# Substitutions in a minibinder against the ribosome maturation factor RimP

The binder covered a surface of RimP, from a Flavobacteriaceae bacterium, formed by a helix of mixed nonpolar and charged residues, a strand leading into a serine-rich stretch, and nearby loops.

Target sequence: MLRNIIEIELANCLKNREDLFLIDLDIALDNSIKIIIDGDRGVSVDDCMYVSRSIKHSIDRDEYDFSLEVSSSGALTPLSSIRQYMKNIGRILFVRTTNDINYEAKLIDADSNQISLFWKQREKKPIGKGKITVEKKIDLLYKDIIEAKVKIKH

Starting 67-residue binder: NLYQYYAIILPYLKKFGMYNQFLQLIERKANEDNPLSDEEFEEELKKMIEFVEEFAAEEAERKARKQ

Co-folded model of the target and the binder:
Amino acid sequence: MLRNIIEIELANCLKNREDLFLIDLDIALDNSIKIIIDGDRGVSVDDCMYVSRSIKHSIDRDEYDFSLEVSSSGALTPLSSIRQYMKNIGRILFVRTTNDINYEAKLIDADSNQISLFWKQREKKPIGKGKITVEKKIDLLYKDIIEAKVKIKH
Amino acid sequence: NLYQYYAIILPYLKKFGMYNQFLQLIERKANEDNPLSDEEFEEELKKMIEFVEEFAAEEAERKARKQ
Repeated sequence: MLRNIIEIELANCLKNREDLFLIDLDIALDNSIKIIIDGDRGVSVDDCMYVSRSIKHSIDRDEYDFSLEVSSSGALTPLSSIRQYMKNIGRILFVRTTNDINYEAKLIDADSNQISLFWKQREKKPIGKGKITVEKKIDLLYKDIIEAKVKIKH
Repeated sequence: NLYQYYAIILPYLKKFGMYNQFLQLIERKANEDNPLSDEEFEEELKKMIEFVEEFAAEEAERKARKQ
């Protein structure tokens, strides 16, 4: 019951803000509600407050005792939506695959099925002594990605 | 002192759903590449406090009505 009320109102809120999208909706047994959103151009505090007020308005506080937190997806949070990958094109990602392979590589493309990663590495020359810089590229299907995080510059 | 103030407001921010937003605001204030000005930080924090006060007032009114 409570989940359906929240899902309906959240869809209404996001219908009016097509640049915002849901990342996660968690409703604990004690009615602690946590909503994480992201946006194509980021999420402001005002955006989180707008969604919070809309959800609160839709729920009868006399019928439901609940707590509500609406927050944006943090910089350290793994990417989980195609739109999150798309907005991070050009950034360095840490990606772990289902084959337990780790990449630290630039995200150069993202579409509905896959991402494309690019990096450079030093390899021994096929002939002769020394090393050369080799450009590497891989395409990864989303189903083959266990976790992807944006590398944070400090 | 400033972080004694933060220690006082943090429980209220957490109770009313602004804790993660406050942590992100602190990170933006400390951003070495493009830090928030003092004025920008204070304006955003004021919005968070007003939001918390709104929900707290509504909770207090609801509790008084039930008595």

All structures and outcomes were computed, not measured, with each effect drawn from a comparison of predicted interfaces. Each mutant was made from and compared with the best design so far, called the parent sequence. Substitutions were carried forward only where stated.

## 1. N31L

The N31L mutant ranked higher and became the parent sequence. Asn31, in a binder loop, had made no steady contact, whereas leucine grazed target Ile152. Binder Gln21 also gained packing against target Ser71. A nonpolar side chain may suit the neighboring isoleucine, although so light a contact explained the gain only weakly.

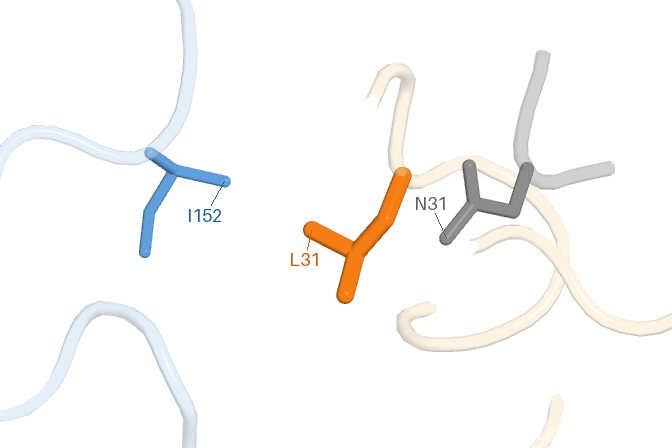
N31L beside target Ile152, with the old side chain gray, the new one orange and the target blue. Throughout, dashed lines are the polar contacts of just the one model drawn; the text follows the consensus of the predictions, so the two can differ.

## 2. M18L

M18L produced a much poorer predicted binder. Met18, in binder helix 2, had rested against target Met49, while leucine only brushed target Cys48. The shorter, branched side chain probably could not reproduce the fit of the flexible methionine.

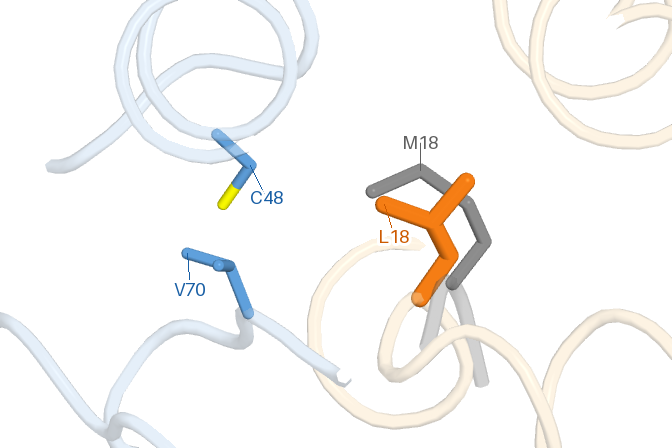
M18L near target Cys48 and Val70, with the old binder laid onto the new pose.

## 3. E59R

With E59R in helix 3, the design ranked far lower. Glu59 had formed a salt bridge with target Arg61, but arginine found no lasting partner, and the binder shifted. Packing against target Ser71 and Arg53 was lost, and new salt bridges to target Lys56 and Asp65 did not compensate. Repulsion from Arg61 may have driven the movement.

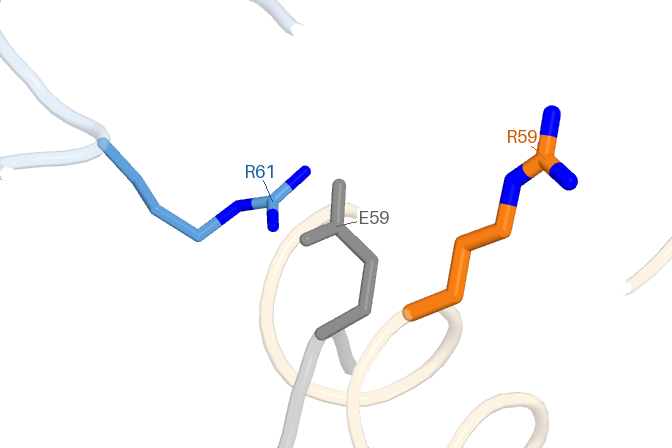
E59R with target Arg61.

## 4. E32Y

The loop substitution E32Y left the ranking essentially unchanged. Glutamate had lain against target Lys153, and tyrosine made only glancing contact with that residue and His154. The aromatic ring apparently found little surface to bury.

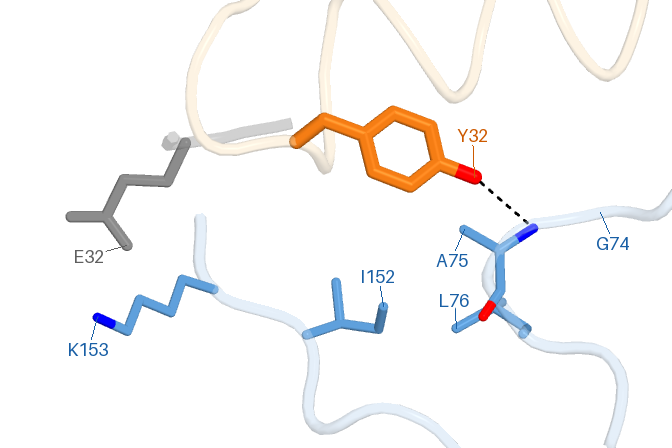
E32Y near target Ala75, Ile152 and Lys153, with the old binder superimposed on the new pose.

## 5. E27R and K47Y

Together, E27R and K47Y ranked far lower, and the binder could not be placed reliably. In the parent sequence, Glu27 in helix 2 had skimmed target Ala75 and Leu76, while Lys47 in helix 3 had packed against target Met49 and formed a salt bridge with Asp46. Losing that charge pair was a plausible cause, but neither substitution was tested alone.

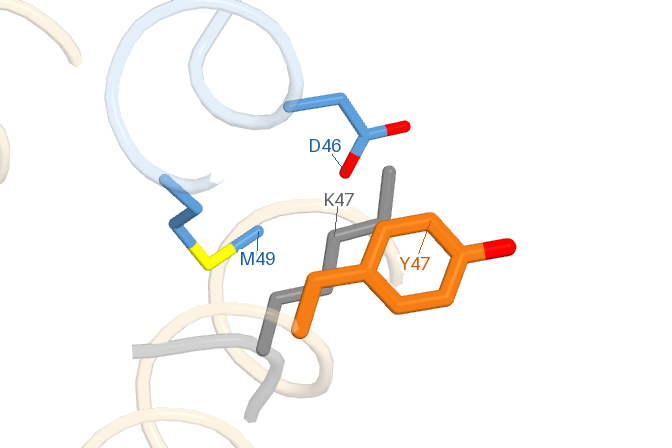
K47Y with target Asp46 and Met49.

## 6. E54K

E54K gave a poorer predicted binder. The salt bridge from Glu54 in helix 3 to target Arg53 gave way to positive charges side by side. Their repulsion probably outweighed new packing between binder Lys66 and target Asp62.

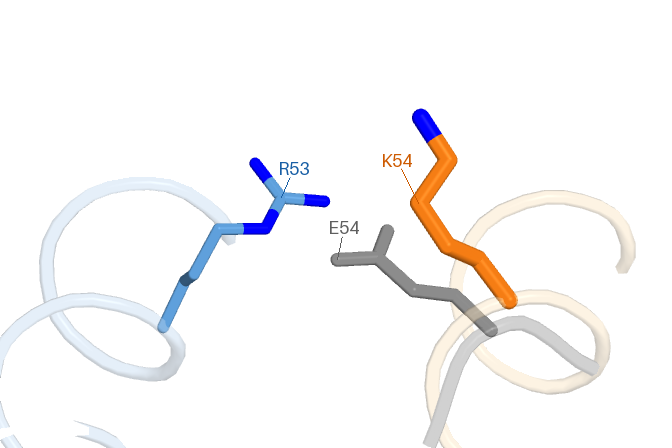
E54K beside target Arg53.

## 7. Q21E

Q21E, in helix 2, ranked higher and joined N31L in the parent sequence. Glutamate kept the packing that glutamine had made against target Cys48 and Ser71, and added hydrogen bonds to the backbone and side chain of target Ser72. A carboxylate is a strong acceptor of nearly the same shape as the amide, which likely let it engage the serine without disturbing the fit.

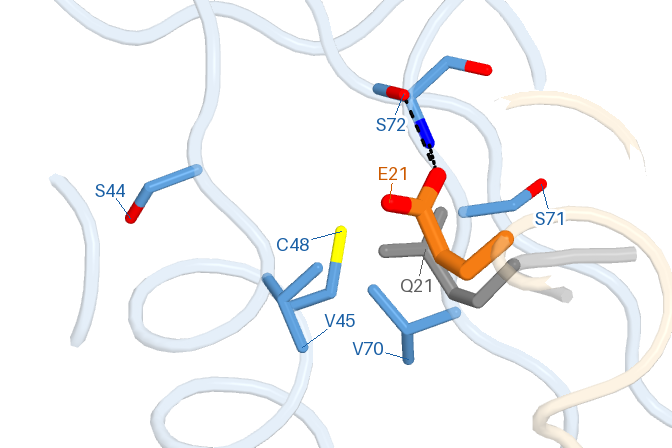
Q21E among target Val45, Cys48, Ser71 and Ser72.

## 8. E32M

The E32M mutant ranked level with the parent sequence. In this background, binder Glu32 leaned on target His154, and methionine did the same. Taken with E32Y, this suggested that the loop position did not depend on its negative charge.

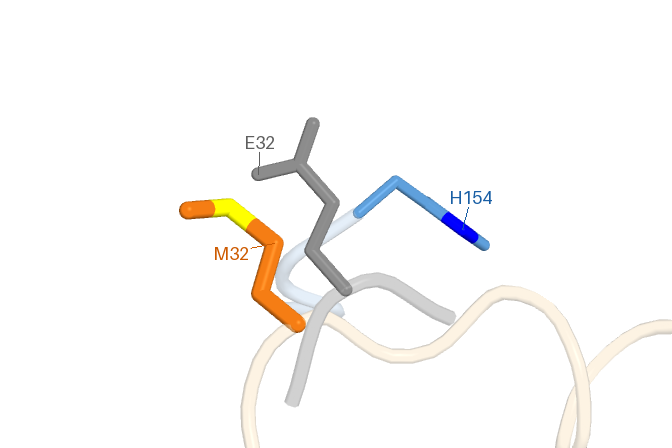
E32M next to target His154.

## 9. G17R and D33W

Combining the loop substitutions G17R and D33W made a much poorer predicted binder. Gly17 had lightly touched target Leu68, Glu69 and Val70, whereas arginine packed against target Ser67 and Leu68. Asp33 had grazed target Lys153, whereas tryptophan lay against target Ala75, Arg91 and Ile152. Further contacts formed elsewhere, although binder Phe55 left target Arg53. These mostly added contacts did not explain the drop, and neither substitution could be singled out.

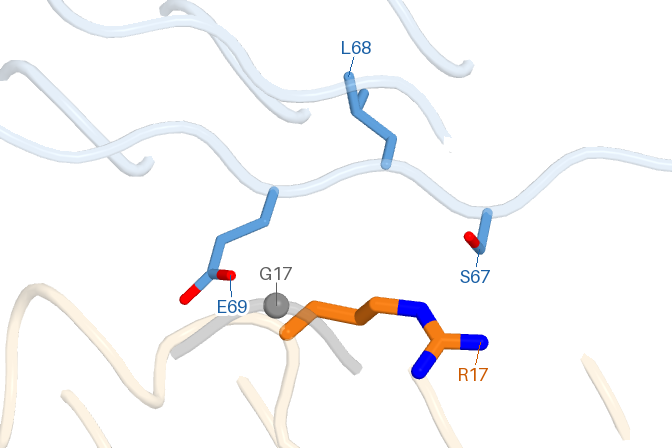
G17R with target Ser67, Leu68 and Glu69.

## 10. F16M and E21L

The mutant carrying F16M and E21L ranked far lower. Position 16, in helix 1, made only marginal contact with either side chain. Leu21 packed against target Val45 and Cys48 but gave up the contact with Ser71 and the hydrogen bonds to Ser72. Given the gain from Q21E, losing those bonds was the likelier cause, though F16M may have contributed.

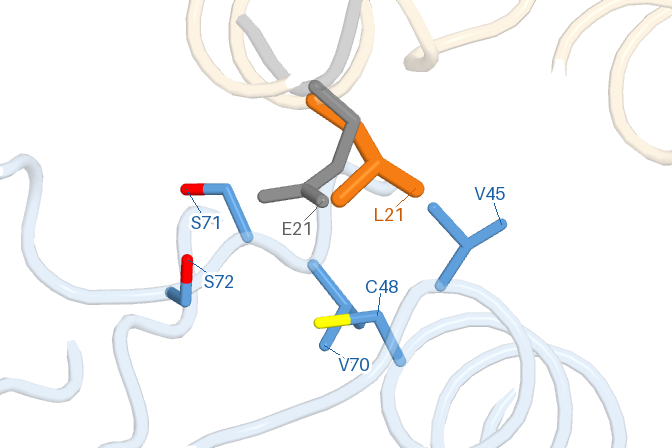
E21L among target Val45, Cys48, Ser71 and Ser72.

## 11. Q24E and K47A

Pairing Q24E with K47A lowered the ranking sharply and left the binding mode uncertain. Gln24, in helix 2, had hydrogen-bonded to the backbone and side chain of target Ser72, and Lys47 had paired with target Asp46. Glutamate lacks the amide's donor group and alanine cannot form a salt bridge, so either change could have been responsible.

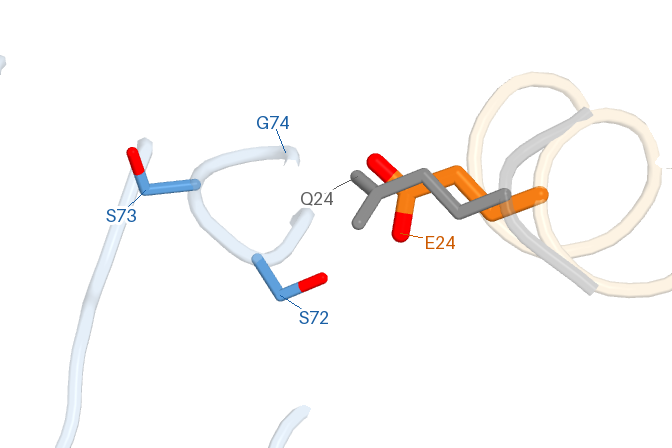
Q24E with target Ser72, Ser73 and Gly74.

## 12. F55D and R62Q

A poorer predicted binder resulted from F55D and R62Q, both in helix 3. Phe55 had lain against target Arg53 and Lys56, and aspartate traded this packing for a salt bridge to Lys56. Gln62 removed a like-charge pairing with target Arg61, along with the contact itself. Binder Gln24 and Phe51 also lost their links to target Ser72 and Ser52, respectively. Better charge matching apparently did not repay these losses, though the two effects were not separated.

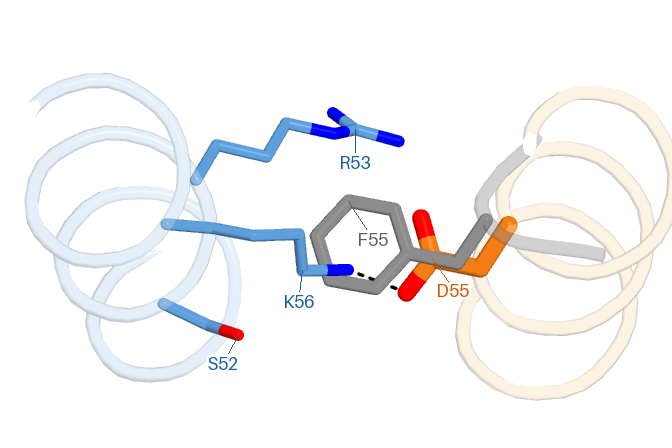
F55D with target Ser52, Arg53 and Lys56.

## 13. N20K

N20K, in helix 2, made no appreciable difference to the ranking. Lysine kept the backbone hydrogen bond to target Glu69 but lost asparagine's side-chain contacts there, packing against target Ser71 instead. Binder Glu21 lost its packing, while new contacts included a salt bridge from binder Asp33 to target Arg91. Gains and losses may have cancelled.

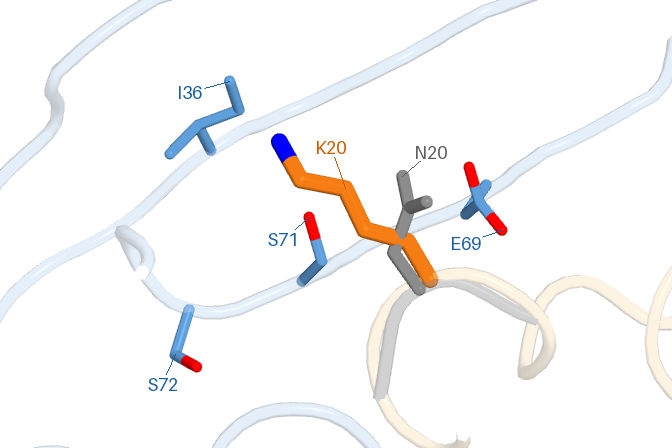
N20K near target Ile36, Glu69, Ser71 and Ser72.

## 14. K47R

The K47R mutant ranked lower. Arginine preserved the salt bridge to target Asp46 but not the packing that lysine had made against it. Positive charge alone therefore seemed insufficient, and the slimmer lysine may have fitted better.

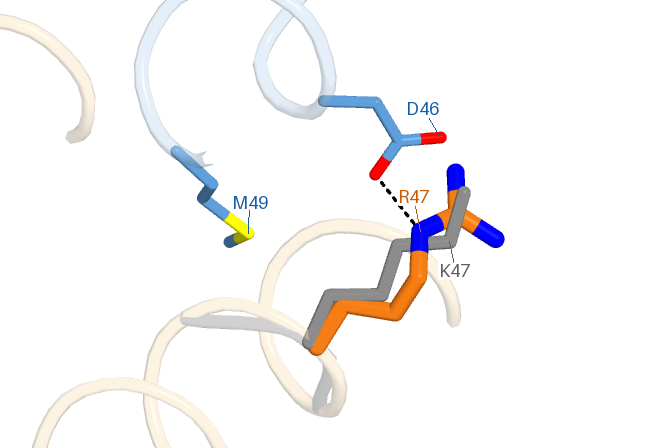
K47R beside target Asp46 and Met49.

## 15. Q24T and E58W

Q24T with E58W yielded a far poorer predicted binder. Threonine lost the hydrogen bonds to target Ser72 and only skirted that residue, Ser73 and Gly74. In helix 3, Glu58 had formed a salt bridge with target Lys56, whereas tryptophan held no consistent contact. Each substitution removed a polar interaction, so both may have mattered.

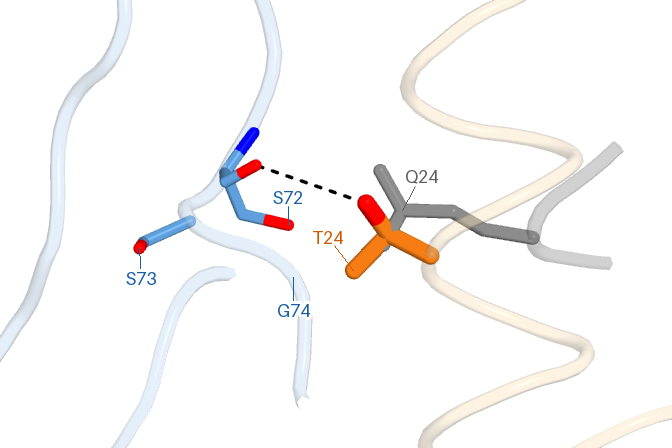
Q24T with target Ser72, Ser73 and Gly74.

## 16. F51L

After F51L, in helix 3, the design ranked about the same. Leucine retained packing against target Met49 and Arg53 but no longer reached Ser52. Among other changes, binder Glu58 gained a hydrogen bond to target His57, and binder Glu21 drew away from target Ser71. A smaller hydrophobic side chain appeared adequate here.

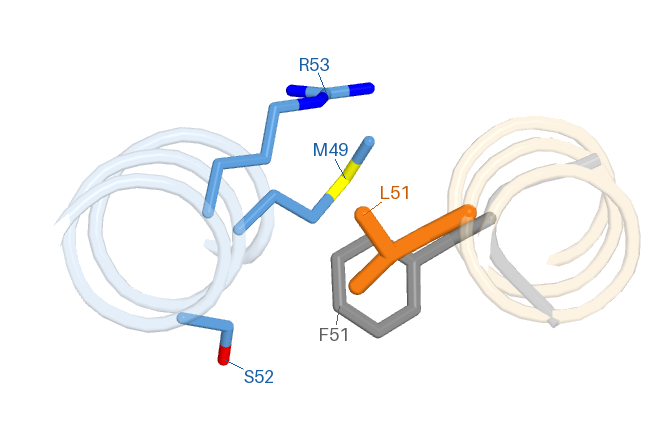
F51L with target Met49, Ser52 and Arg53.

## 17. Q24N and E44A

Q24N and E44A together gave a better predicted binder, and both were kept. Asn24 maintained the hydrogen bonds to target Ser72, while position 44, in helix 3, only brushed target Val45 before and after. Binder Glu27 gained packing against target Ala75 and a hydrogen bond to its backbone, and the backbone of binder Phe16 bonded to target Lys56. The shorter amide may have let helix 2 settle closer, but the credit could not be assigned to either substitution.

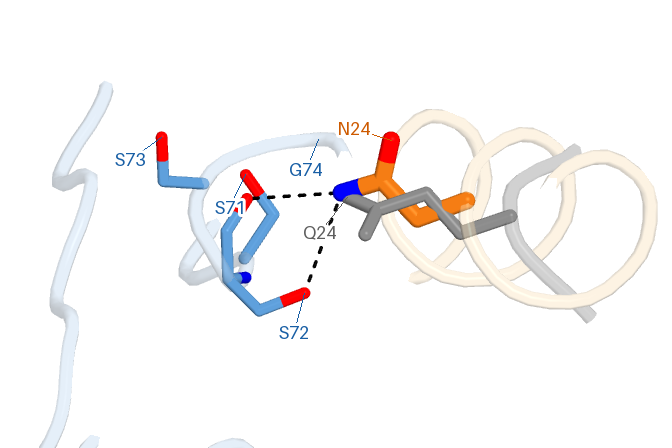
Q24N with target Ser71, Ser72, Ser73 and Gly74.

## The final design and what the predictions favored

The best design carried Q21E, Q24N, N31L and E44A. It ranked far higher than the starting binder, and its interface was predicted with confidence.

Final sequence: NLYQYYAIILPYLKKFGMYNEFLNLIERKALEDNPLSDEEFEEALKKMIEFVEEFAAEEAERKARKQ

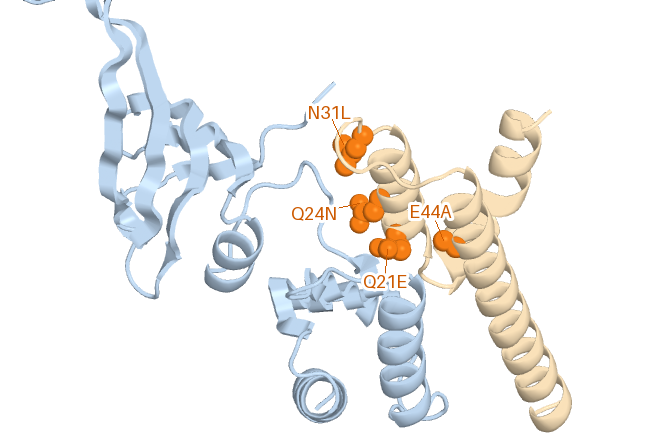
The final complex, with the target pale blue, the binder pale orange and the side chains that differ from the start as orange spheres.

Along the target strand, the predictions favored hydrogen bonding to Ser72, through glutamate at binder position 21 and an amide at 24. Against the target helix, they favored methionine at 18 and phenylalanine or leucine at 51 around Met49, together with binder Lys47 opposite target Asp46 and binder Glu54 opposite target Arg53. They also supported glutamate at binder position 59, leucine at 31 and, less directly, phenylalanine at 55. Binder positions 20 and 32 tolerated the replacements tried.

The predictions argued against reversing the charge at binder position 54 or 59, and against even the conservative M18L and K47R. On the weaker evidence of paired substitutions, they also disfavored removing the hydrogen bonds to target Ser72, or placing bulky residues at binder positions 17 and 33 together.